# Designing an antibody against a helix-turn-helix protein

A site that mixes small nonpolar side chains with charged ones poses a chemical problem: covering the nonpolar atoms is favorable, but it also strips water from their polar neighbors. Here that site lay on a helix-turn-helix protein from Anatilimnocola aggregata, and the binder was an antibody Fv, the paired heavy and light variable domains.

Target sequence: MSLEDQLRTAIKDSGQPGLAIAKATGVSQPAISRFLSGEDIRFSAASKLAEYFGLELRPVDQKAKKPAPKR

Starting design: VH: QVQLVQSGAEVKKPGASVKVSCRASGYSIRKEPMHWVRQAPGQGLEWMGWSVGISGRTNYTQKFQGRVTLTTDTSINTAYMELSRLRPDDTAVYYCAREDVTENGATFLDPWGQGTLVTVSS VL: QSVLTQPPSASGSPGQSVTISCTGTSNDIRLLDHVSWYQHHPGKAPKLMIYEVSKRASGVPDRFSGSKSGNTASLTVSGLQAEDEADYYCNSHLENDKQVFGGGTKLTVL

Modelled complex:
């Protein structure tokens, strides 16, 4: 799942009105609406939204693909 | 059980400042605006403003612009209202209230703190 | 301010119904789409009764109801009881994220 898709999913799954998110983050409601419709968003705005939803960038170097073996 | 617990009553002289605290429990003040509303004796409820912890954003009624400062300390889940250059007509009970919102964008205030009486007299 | 106007007082006898109005300016009809109502007993914190025009807050009896028509929102208290004697405030939010309260209505139970 792309970073954009993860962020769009977080916004949609929150059930929060765009106005409430805008009030808390300072990202304009029109910018949020356009982003949810599939348009690009400025990285600074995406960063504010990610912080609001508790999301952060992590390196993909962790090995978590396999179940732990049985002992 | 969301609760808001405010600091105790204060007596101030004209020209001083007051800082009222509002400690939240049962939720984080980080993401939701905290509102401040006052009631002077014999008067109705008067909205003063809101603050939100995550961004530090605020919004004040014009009447209090320049005299009110709303802040948060998310590490102790506490909001503050500071009112400067106090006058006798700032004597009031000051309430904090948590903003909630419906899916249609309607905001409302629930719960409220117990209120803090601030008396300004010479 | 865009003003929410309430009558200063209202009264009724036990068991009757009372309606408290909240009238906005004619230029801001959407102001009333987001009305909430608060009950305020002296010495206590205000209590949310109704939000988004007609939705009852948790624990509020169904004898409290809200509605709107045109530029007026209404709180109706049916089956009036002595404990309903309080001040009642309508409230809404404005497009600039500010809030406004009506002037309040003192409800007396006779």
């Amino acid at each position: 799942m792309s970073l954009e898709d993860q962020l769009r999913t977080a916004i949609k799954d929150s059930g929060q009105p765009g106005l409430a998110i805008a009030k808390a983050t300072g990202v304009s409601q029109p910018a949020i609406s356009r982003f949810l419709s599939g348009e690009d968003i400025r990285f600074s705005a995406a960063s504010k939204l990610a912080e609001y939803f508790g999301l952060e960038l992590r390196p993909v170097d962790q090995k978590a693909k396999k179940p732990a073996p049985k002992r | 059980q969301v609760q808001l617990v405010q600091s105790g009553a204060e007596v101030k002289k004209p020209g001083a400042s007051v800082k009222v605290s509002c400690r939240a429990s049962g939720y984080s003040i980080r993401k939701e605006p905290m509102h401040w509303v006052r009631q002077a004796p014999g008067q109705g409820l008067e909205w003063m403003g809101w603050s939100v912890g995550i961004s530090g954003r605020t919004n004040y009624t014009q009447k209090f612009q320049g005299r009110v400062t709303l802040t948060t300390d998310t590490s102790i889940n506490t909001a503050y209202m500071e009112l400067s250059r106090l006058r006798p007509d700032d004597t009031a009970v000051y309430y904090c209230a948590r903003e909630d919102v419906t899916e249609n964008g309607a905001t409302f205030l629930d719960p409220w703190g117990q209120g803090t009486l601030v008396t300004v007299s010479s | 301010q865009s003003v929410l106007t309430q009558p200063p007082s209202a009264s009724g006898s036990p068991g009757q119904s009372v309606t408290i109005s909240c009238t906005g300016t004619s230029n801001d009809i959407r102001l009333l789409d987001h009305v909430s109502w608060y009950q305020h007993h002296p010495g206590k914190a205000p209590k949310l009764m109704i939000y988004e025009v007609s939705k009852r807050a948790s624990g509020v009896p169904d004898r409290f109801s809200g509605s709107k028509s045109g530029n007026t929102a209404s709180l109706t208290v049916s089956g009036l009881q002595a404990e309903d004697e309080a001040d009642y405030y309508c409230n809404s939010h404005l497009e600039n994220d500010k809030q406004v309260f009506g002037g309040g209505t003192k409800l007396t139970v006779l």

All structures, and all judgments of whether binding rose, fell or held, were computed rather than measured. Each variant was made from the best design so far, called the baseline, and compared with it. Binder residues are labeled heavy or light and numbered sequentially along each chain, without a standard antibody scheme. The binding loops are called H1 to H3 and L1 to L3.

1. The first variant combined heavy K31->L in H1 with heavy W50->Y in H2. The starting design had no reliable placement on the target, so neither old residue had assignable contacts. The way I saw it, the pair was a loss for predicted binding. The variant could not be placed reliably either, leaving no structural explanation, and the starting design remained the baseline.

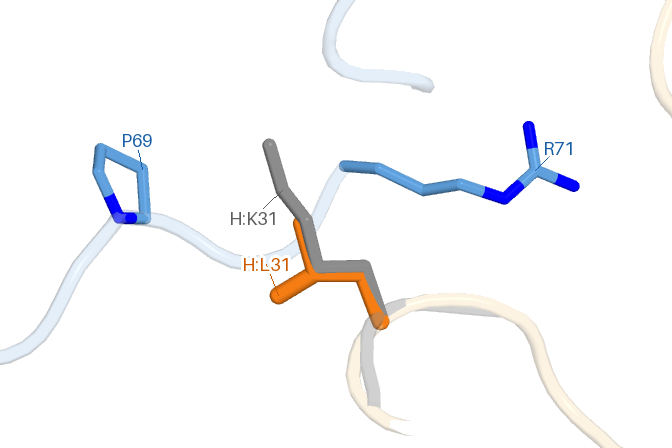
Heavy K31->L is shown with the old binder laid onto the new pose, the old side chain in gray, the new in orange, and target P69 and R71 in blue. In every panel, a dashed line is a polar contact in that particular model; the description keeps to bonds found in a majority of the models.

2. Heavy R30->Y in H1 and heavy E103->Q in H3 replaced two charged residues whose contacts were likewise unknown. It seemed that these substitutions, placed in the baseline, favored modelled binding, and both were carried forward. The antibody now had a credible pose, with heavy Y30 lying against target E51 and hydrogen bonding to it, while heavy Q103 grazed target P17. Neutral side chains may have been easier to bury, but neither substitution could be credited alone.

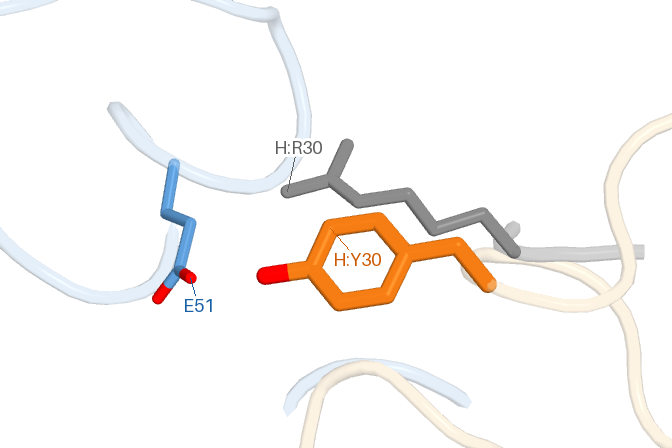
Heavy R30->Y is shown with target E51.

3. Heavy G105->D put an acidic side chain in H3, where the glycine had only brushed target P17. The computed binding call was a large loss, and the baseline stood. No dependable pose remained. Glycine fits tight spaces and permits unusual backbone angles, so the loop may have needed its small size or its flexibility.

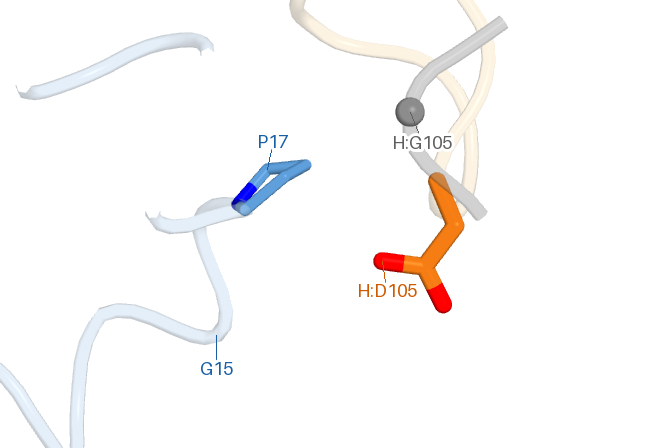
Heavy G105->D is shown with target G15 and P17, the variant laid onto the earlier design's pose.

4. Heavy Y30->F and heavy T102->V each removed a hydroxyl. The tyrosine had packed and hydrogen bonded with target E51, while the threonine, in H3, had skimmed target P17. As I read the prediction, the pair weakened binding, and it was not kept. Heavy F30 had no hydrogen bond and scarcely reached target E51, heavy V102 still skimmed target P17, and heavy V101 gained contact with target A20. The missing hydrogen bond was a plausible cause, though it was not isolated.

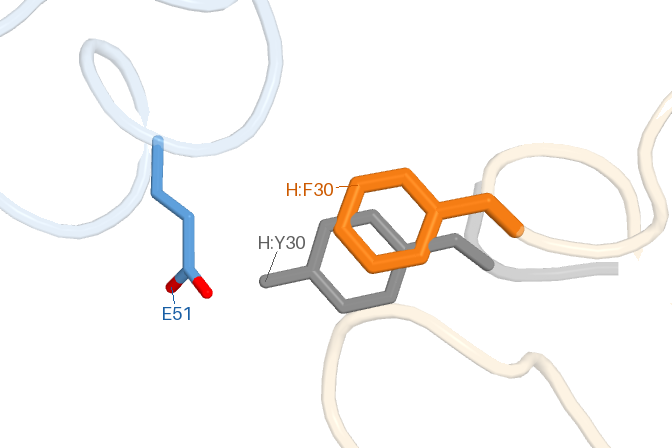
Heavy Y30->F is shown with target E51.

5. Heavy V52->N in H2 came with light D97->N in L3. The valine had rested on target A24 and the aspartate against target K23. In the baseline, the pair appeared strongly unfavorable to predicted binding and was dropped. The antibody no longer had a well-defined position. A polar amide may have suited the alanine's methyl group poorly, or removing a negative charge beside the lysine may have cost attraction.

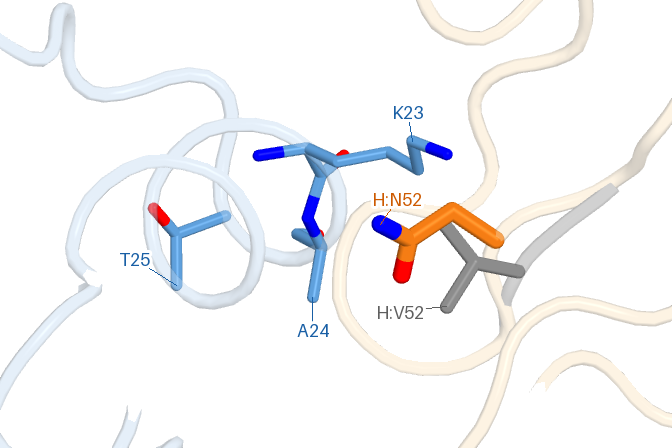
Heavy V52->N is shown with target K23, A24 and T25, the variant laid onto the earlier design's pose.

6. Heavy K31->S and heavy R57->K altered two backbone contacts. Heavy K31 had lain against target Y52 and hydrogen bonded to its backbone, while heavy R57, in H2, had bonded to the backbone of target K23 and covered target G26. The predicted binding call was a large loss, so the baseline was unchanged. No trustworthy pose emerged. Serine probably lacked the reach, and lysine lacks arginine's broad array of hydrogen bond donors, but either substitution could have dominated.

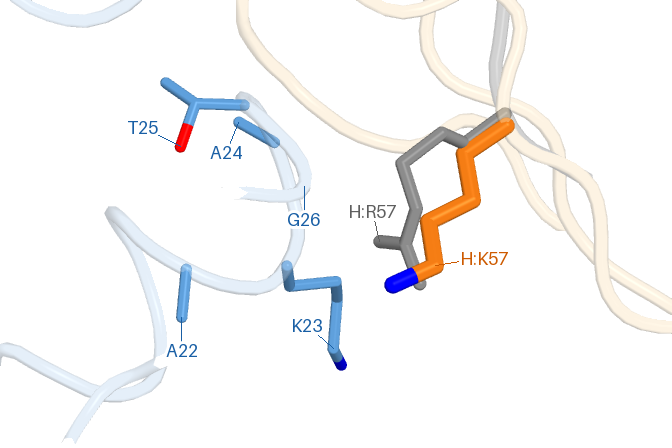
Heavy R57->K is shown with target A22 through G26, the variant laid onto the earlier design's pose.

7. Light H93->E changed an L3 histidine that had made no consistent contact with the target. To my eye, this was a gain for modelled binding, and it joined the baseline. Light E93 formed a salt bridge with target K23. Because the substitution came alone, the gain belonged to it, most likely through the pairing of its carboxylate with the lysine's positive tip.

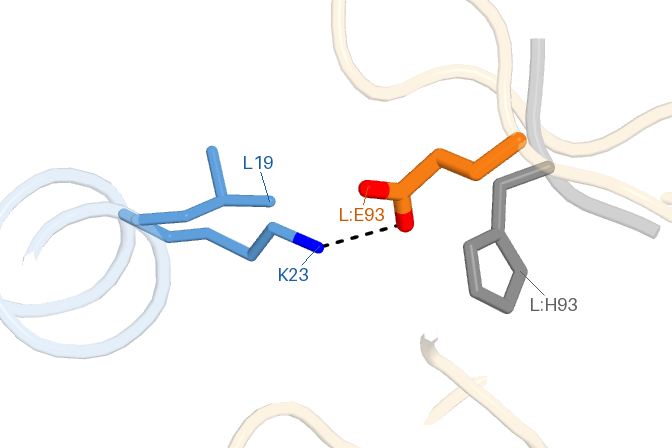
Light H93->E is shown with target L19 and K23.

8. Heavy I54->L and heavy S55->N changed neighbors in H2. The isoleucine had nestled among target A24, E51 and Y52, and the serine had hydrogen bonded to the backbone of target A24. It seemed that the pair was highly unfavorable to computed binding, and neither was retained. The variant's placement was uncertain. Both substitutions preserved general chemical character, which suggested that branching or length mattered at one or both positions.

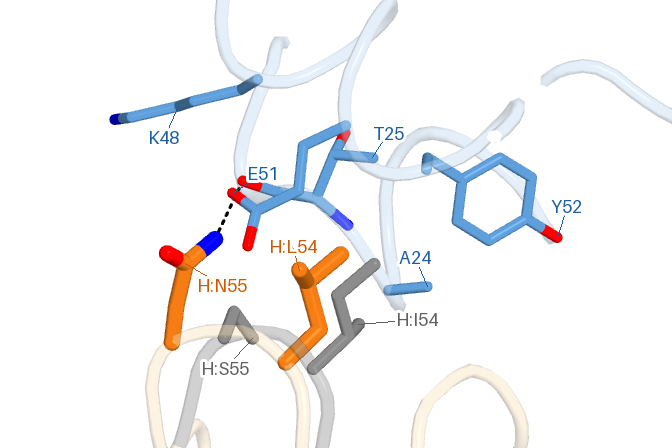
Heavy I54->L and heavy S55->N are shown with target A24, T25, K48, E51 and Y52.

9. Light N96->D added a negative charge to L3, at a residue with no lasting target contact. The modelled binding call was essentially no change, and the baseline kept its asparagine. The aspartate found no regular partner either. Set beside variant 7, this suggested that an added acid in this loop helped only where it could reach a positive group.

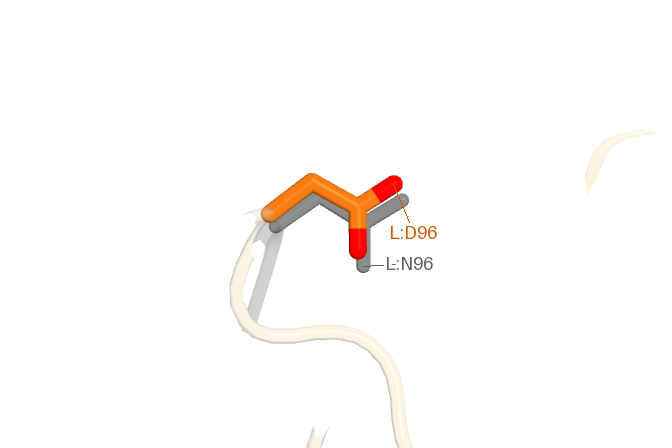
Light N96->D is shown, with no target residue close enough to be drawn.

10. Heavy G105->L was paired with light E93->D. The glycine had lightly touched target P17 and L19, and the glutamate had held the salt bridge to target K23. The way I saw it, predicted binding fell, and the baseline stayed. Light D93 lost the bridge, heavy L105 grazed only target P17, and heavy V101 lost its packing against that proline. Aspartate was probably one methylene too short, although replacing the glycine could also have hurt, as in variant 3.

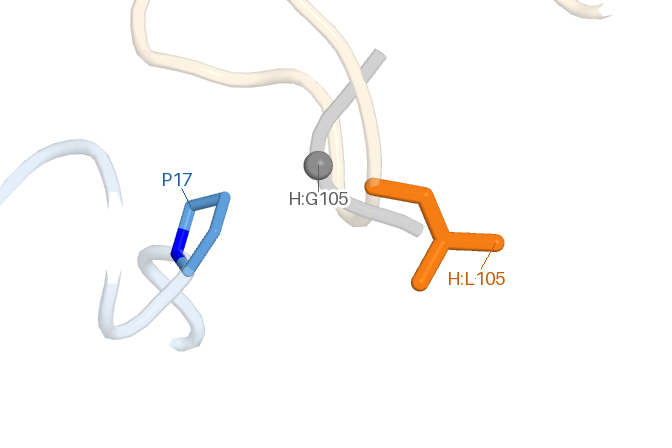
Heavy G105->L is shown with target P17.

11. Heavy P33->L in H1 accompanied heavy T107->V in H3. The proline had leaned on target K23, which the threonine had only just reached. Placed in the baseline, the pair seemed favorable to predicted binding, and both were adopted. Heavy L33 maintained the lysine contact, heavy V107 brushed target L19 and K23, and heavy V101 now packed against target L19 and A20. The substitutions may have helped indirectly, by seating H3 on this nonpolar patch.

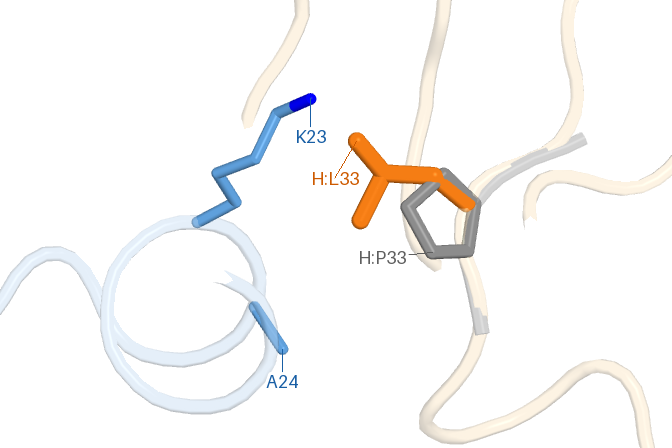
Heavy P33->L is shown with target K23 and A24.

12. Heavy L33->P restored proline where leucine had lain against target K23, leaving heavy V107 in place. The computed binding call was a loss, so leucine stayed. Proline still contacted the lysine, but heavy V101 lost its hold on target L19 and A20. This isolated a contribution from heavy L33, apparently made through support of the neighboring loop.

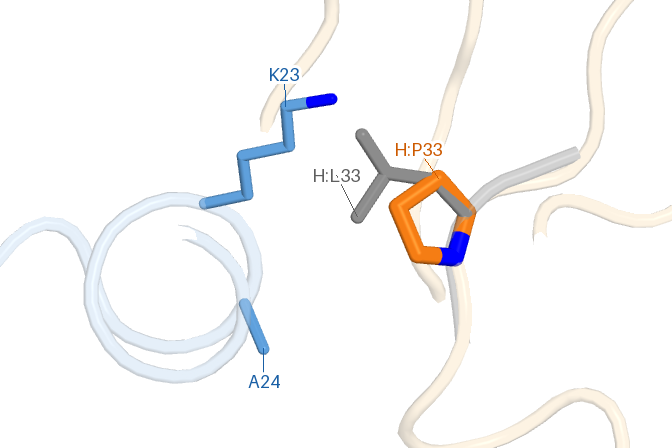
Heavy L33->P is shown with target K23 and A24.

13. Heavy V107->I added one carbon to a side chain in faint contact with target L19 and K23. As I read it, this was a loss for modelled binding, and valine was retained. Isoleucine grazed only target K23. Although heavy S55 gained contact with target T25, heavy V101 lost its packing against target L19 and A20, and heavy Q103 lost a hydrogen bond to the backbone of target G15. The extra bulk probably displaced H3.

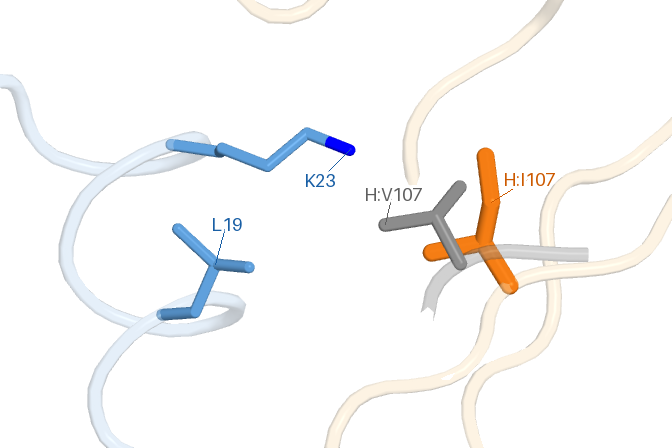
Heavy V107->I is shown with target L19 and K23.

14. Heavy D100->L exchanged an acid for a hydrophobic residue in H3, where the aspartate had no persistent target contact. It seemed that this favored computed binding, and the variant became the baseline. Leucine had no persistent target contact either, although heavy L33 gained packing against target A24. The contacts did not fully explain the result; a change in loop shape or a lower cost of shedding water was possible.

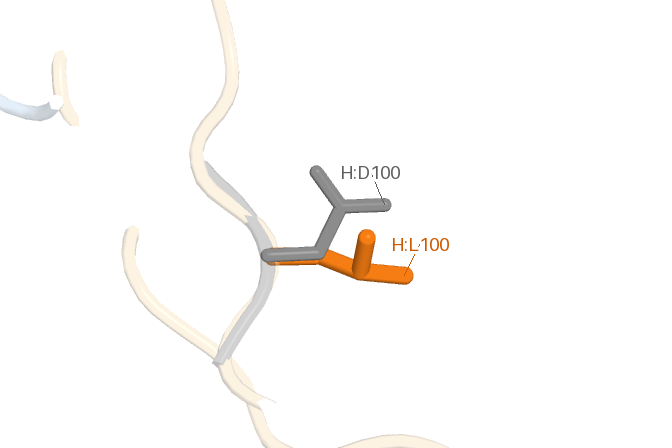
Heavy D100->L is shown, with no target residue near enough to be drawn.

15. Heavy I54->T put a smaller, more polar side chain where isoleucine had spanned target A24, E51 and Y52. The predicted binding call was a loss, and isoleucine remained. Of those three, threonine reached only target Y52. Heavy K31 traded its hydrogen bond to that tyrosine's backbone for one from its own backbone to the tyrosine and another to target Q16, while heavy R57 gained contact with target T25. These rearrangements apparently did not repay the lost packing.

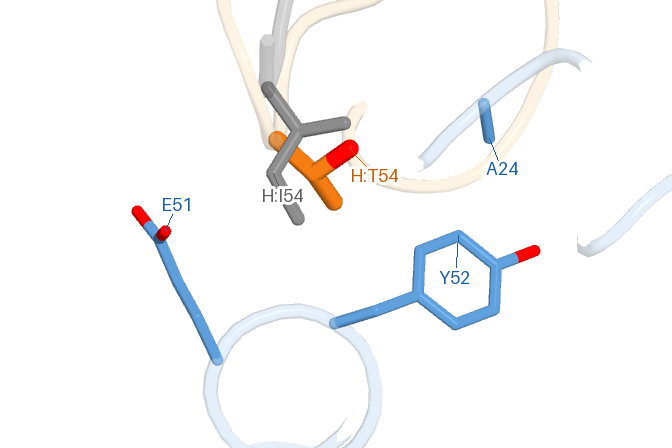
Heavy I54->T is shown with target A24, E51 and Y52.

16. Heavy K31->Q replaced the lysine that had rested on target Y52 and hydrogen bonded to its backbone. In my view, this lowered expected binding, and the baseline held. Glutamine kept the packing but lost the hydrogen bond. Lysine's length and charged tip probably mattered, a reading consistent with the paired substitutions that had put leucine or serine here.

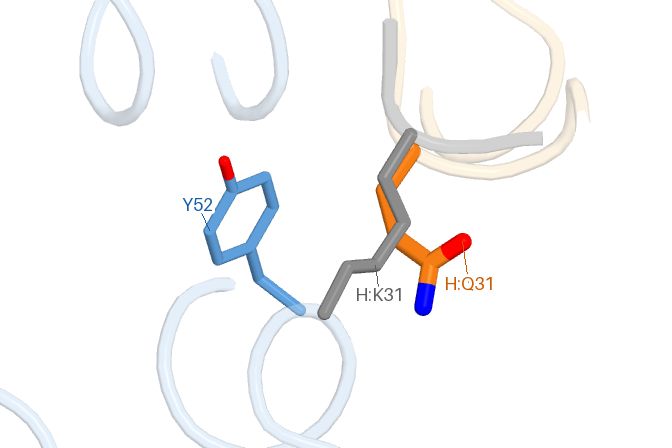
Heavy K31->Q is shown with target Y52.

17. Light D97->E lengthened the acidic side chain lying against target K23. Placed in the baseline, it seemed inconsequential for predicted binding and was not carried forward. Glutamate preserved the lysine contact, and heavy S55 gained contact with target T25. This position appeared to tolerate either acid, perhaps because simple packing demands less exact geometry than a salt bridge.

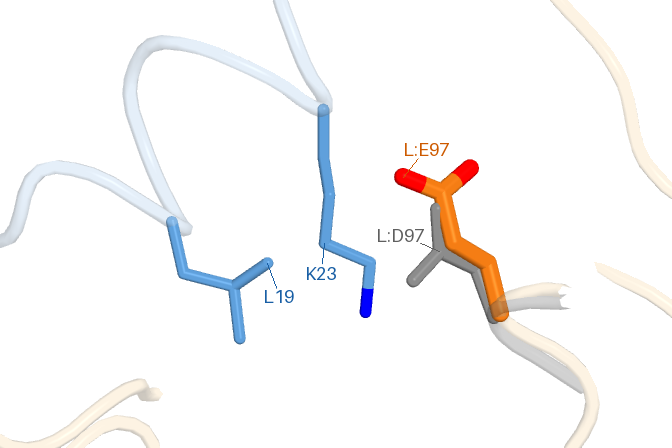
Light D97->E is shown with target L19 and K23.

The best design overall was variant 14, which carried heavy R30->Y, P33->L, D100->L, E103->Q and T107->V, together with light H93->E. It was predicted to bind far better than the starting design, and its interface was modelled with confidence.

Final design: VH: QVQLVQSGAEVKKPGASVKVSCRASGYSIYKELMHWVRQAPGQGLEWMGWSVGISGRTNYTQKFQGRVTLTTDTSINTAYMELSRLRPDDTAVYYCARELVTQNGAVFLDPWGQGTLVTVSS VL: QSVLTQPPSASGSPGQSVTISCTGTSNDIRLLDHVSWYQHHPGKAPKLMIYEVSKRASGVPDRFSGSKSGNTASLTVSGLQAEDEADYYCNSELENDKQVFGGGTKLTVL

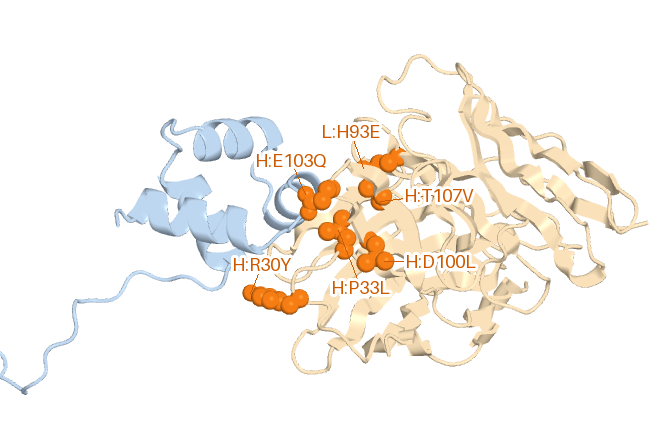
The whole final complex is shown with the target in pale blue, the binder in pale orange, and side chains that differ from the start as orange spheres.

The predictions favored a binder that surrounded target K23, with salt bridges from light E93 and heavy E99 (the latter never varied) and packing from heavy L33 and either acid at light position 97. They favored nonpolar side chains nearby: heavy L33 and V52 on target A24, heavy I54 across target A24, E51 and Y52, and heavy V101 over target P17, L19 and A20. Hydrogen bond donors completed the interface, with heavy K31, S55, R57 and Q103 reaching the backbone of target Y52, A24, K23 and G15, respectively. Leucine at heavy position 100 helped without a steady target contact. Heavy Y30 arrived in a favorable pair, although its bond to target E51 was not among the final contacts.

The predictions argued against proline at heavy position 33, threonine at heavy 54, glutamine at heavy 31, aspartate at heavy 105 and the extra bulk of isoleucine at heavy 107. Paired substitutions gave less certain warnings against shortening light E93, making heavy V52 polar, or disturbing heavy Y30, S55 and R57. Overall, they favored acids long enough to reach the target's lysine, closely fitted nonpolar side chains beside it, and donors placed to meet the exposed backbone.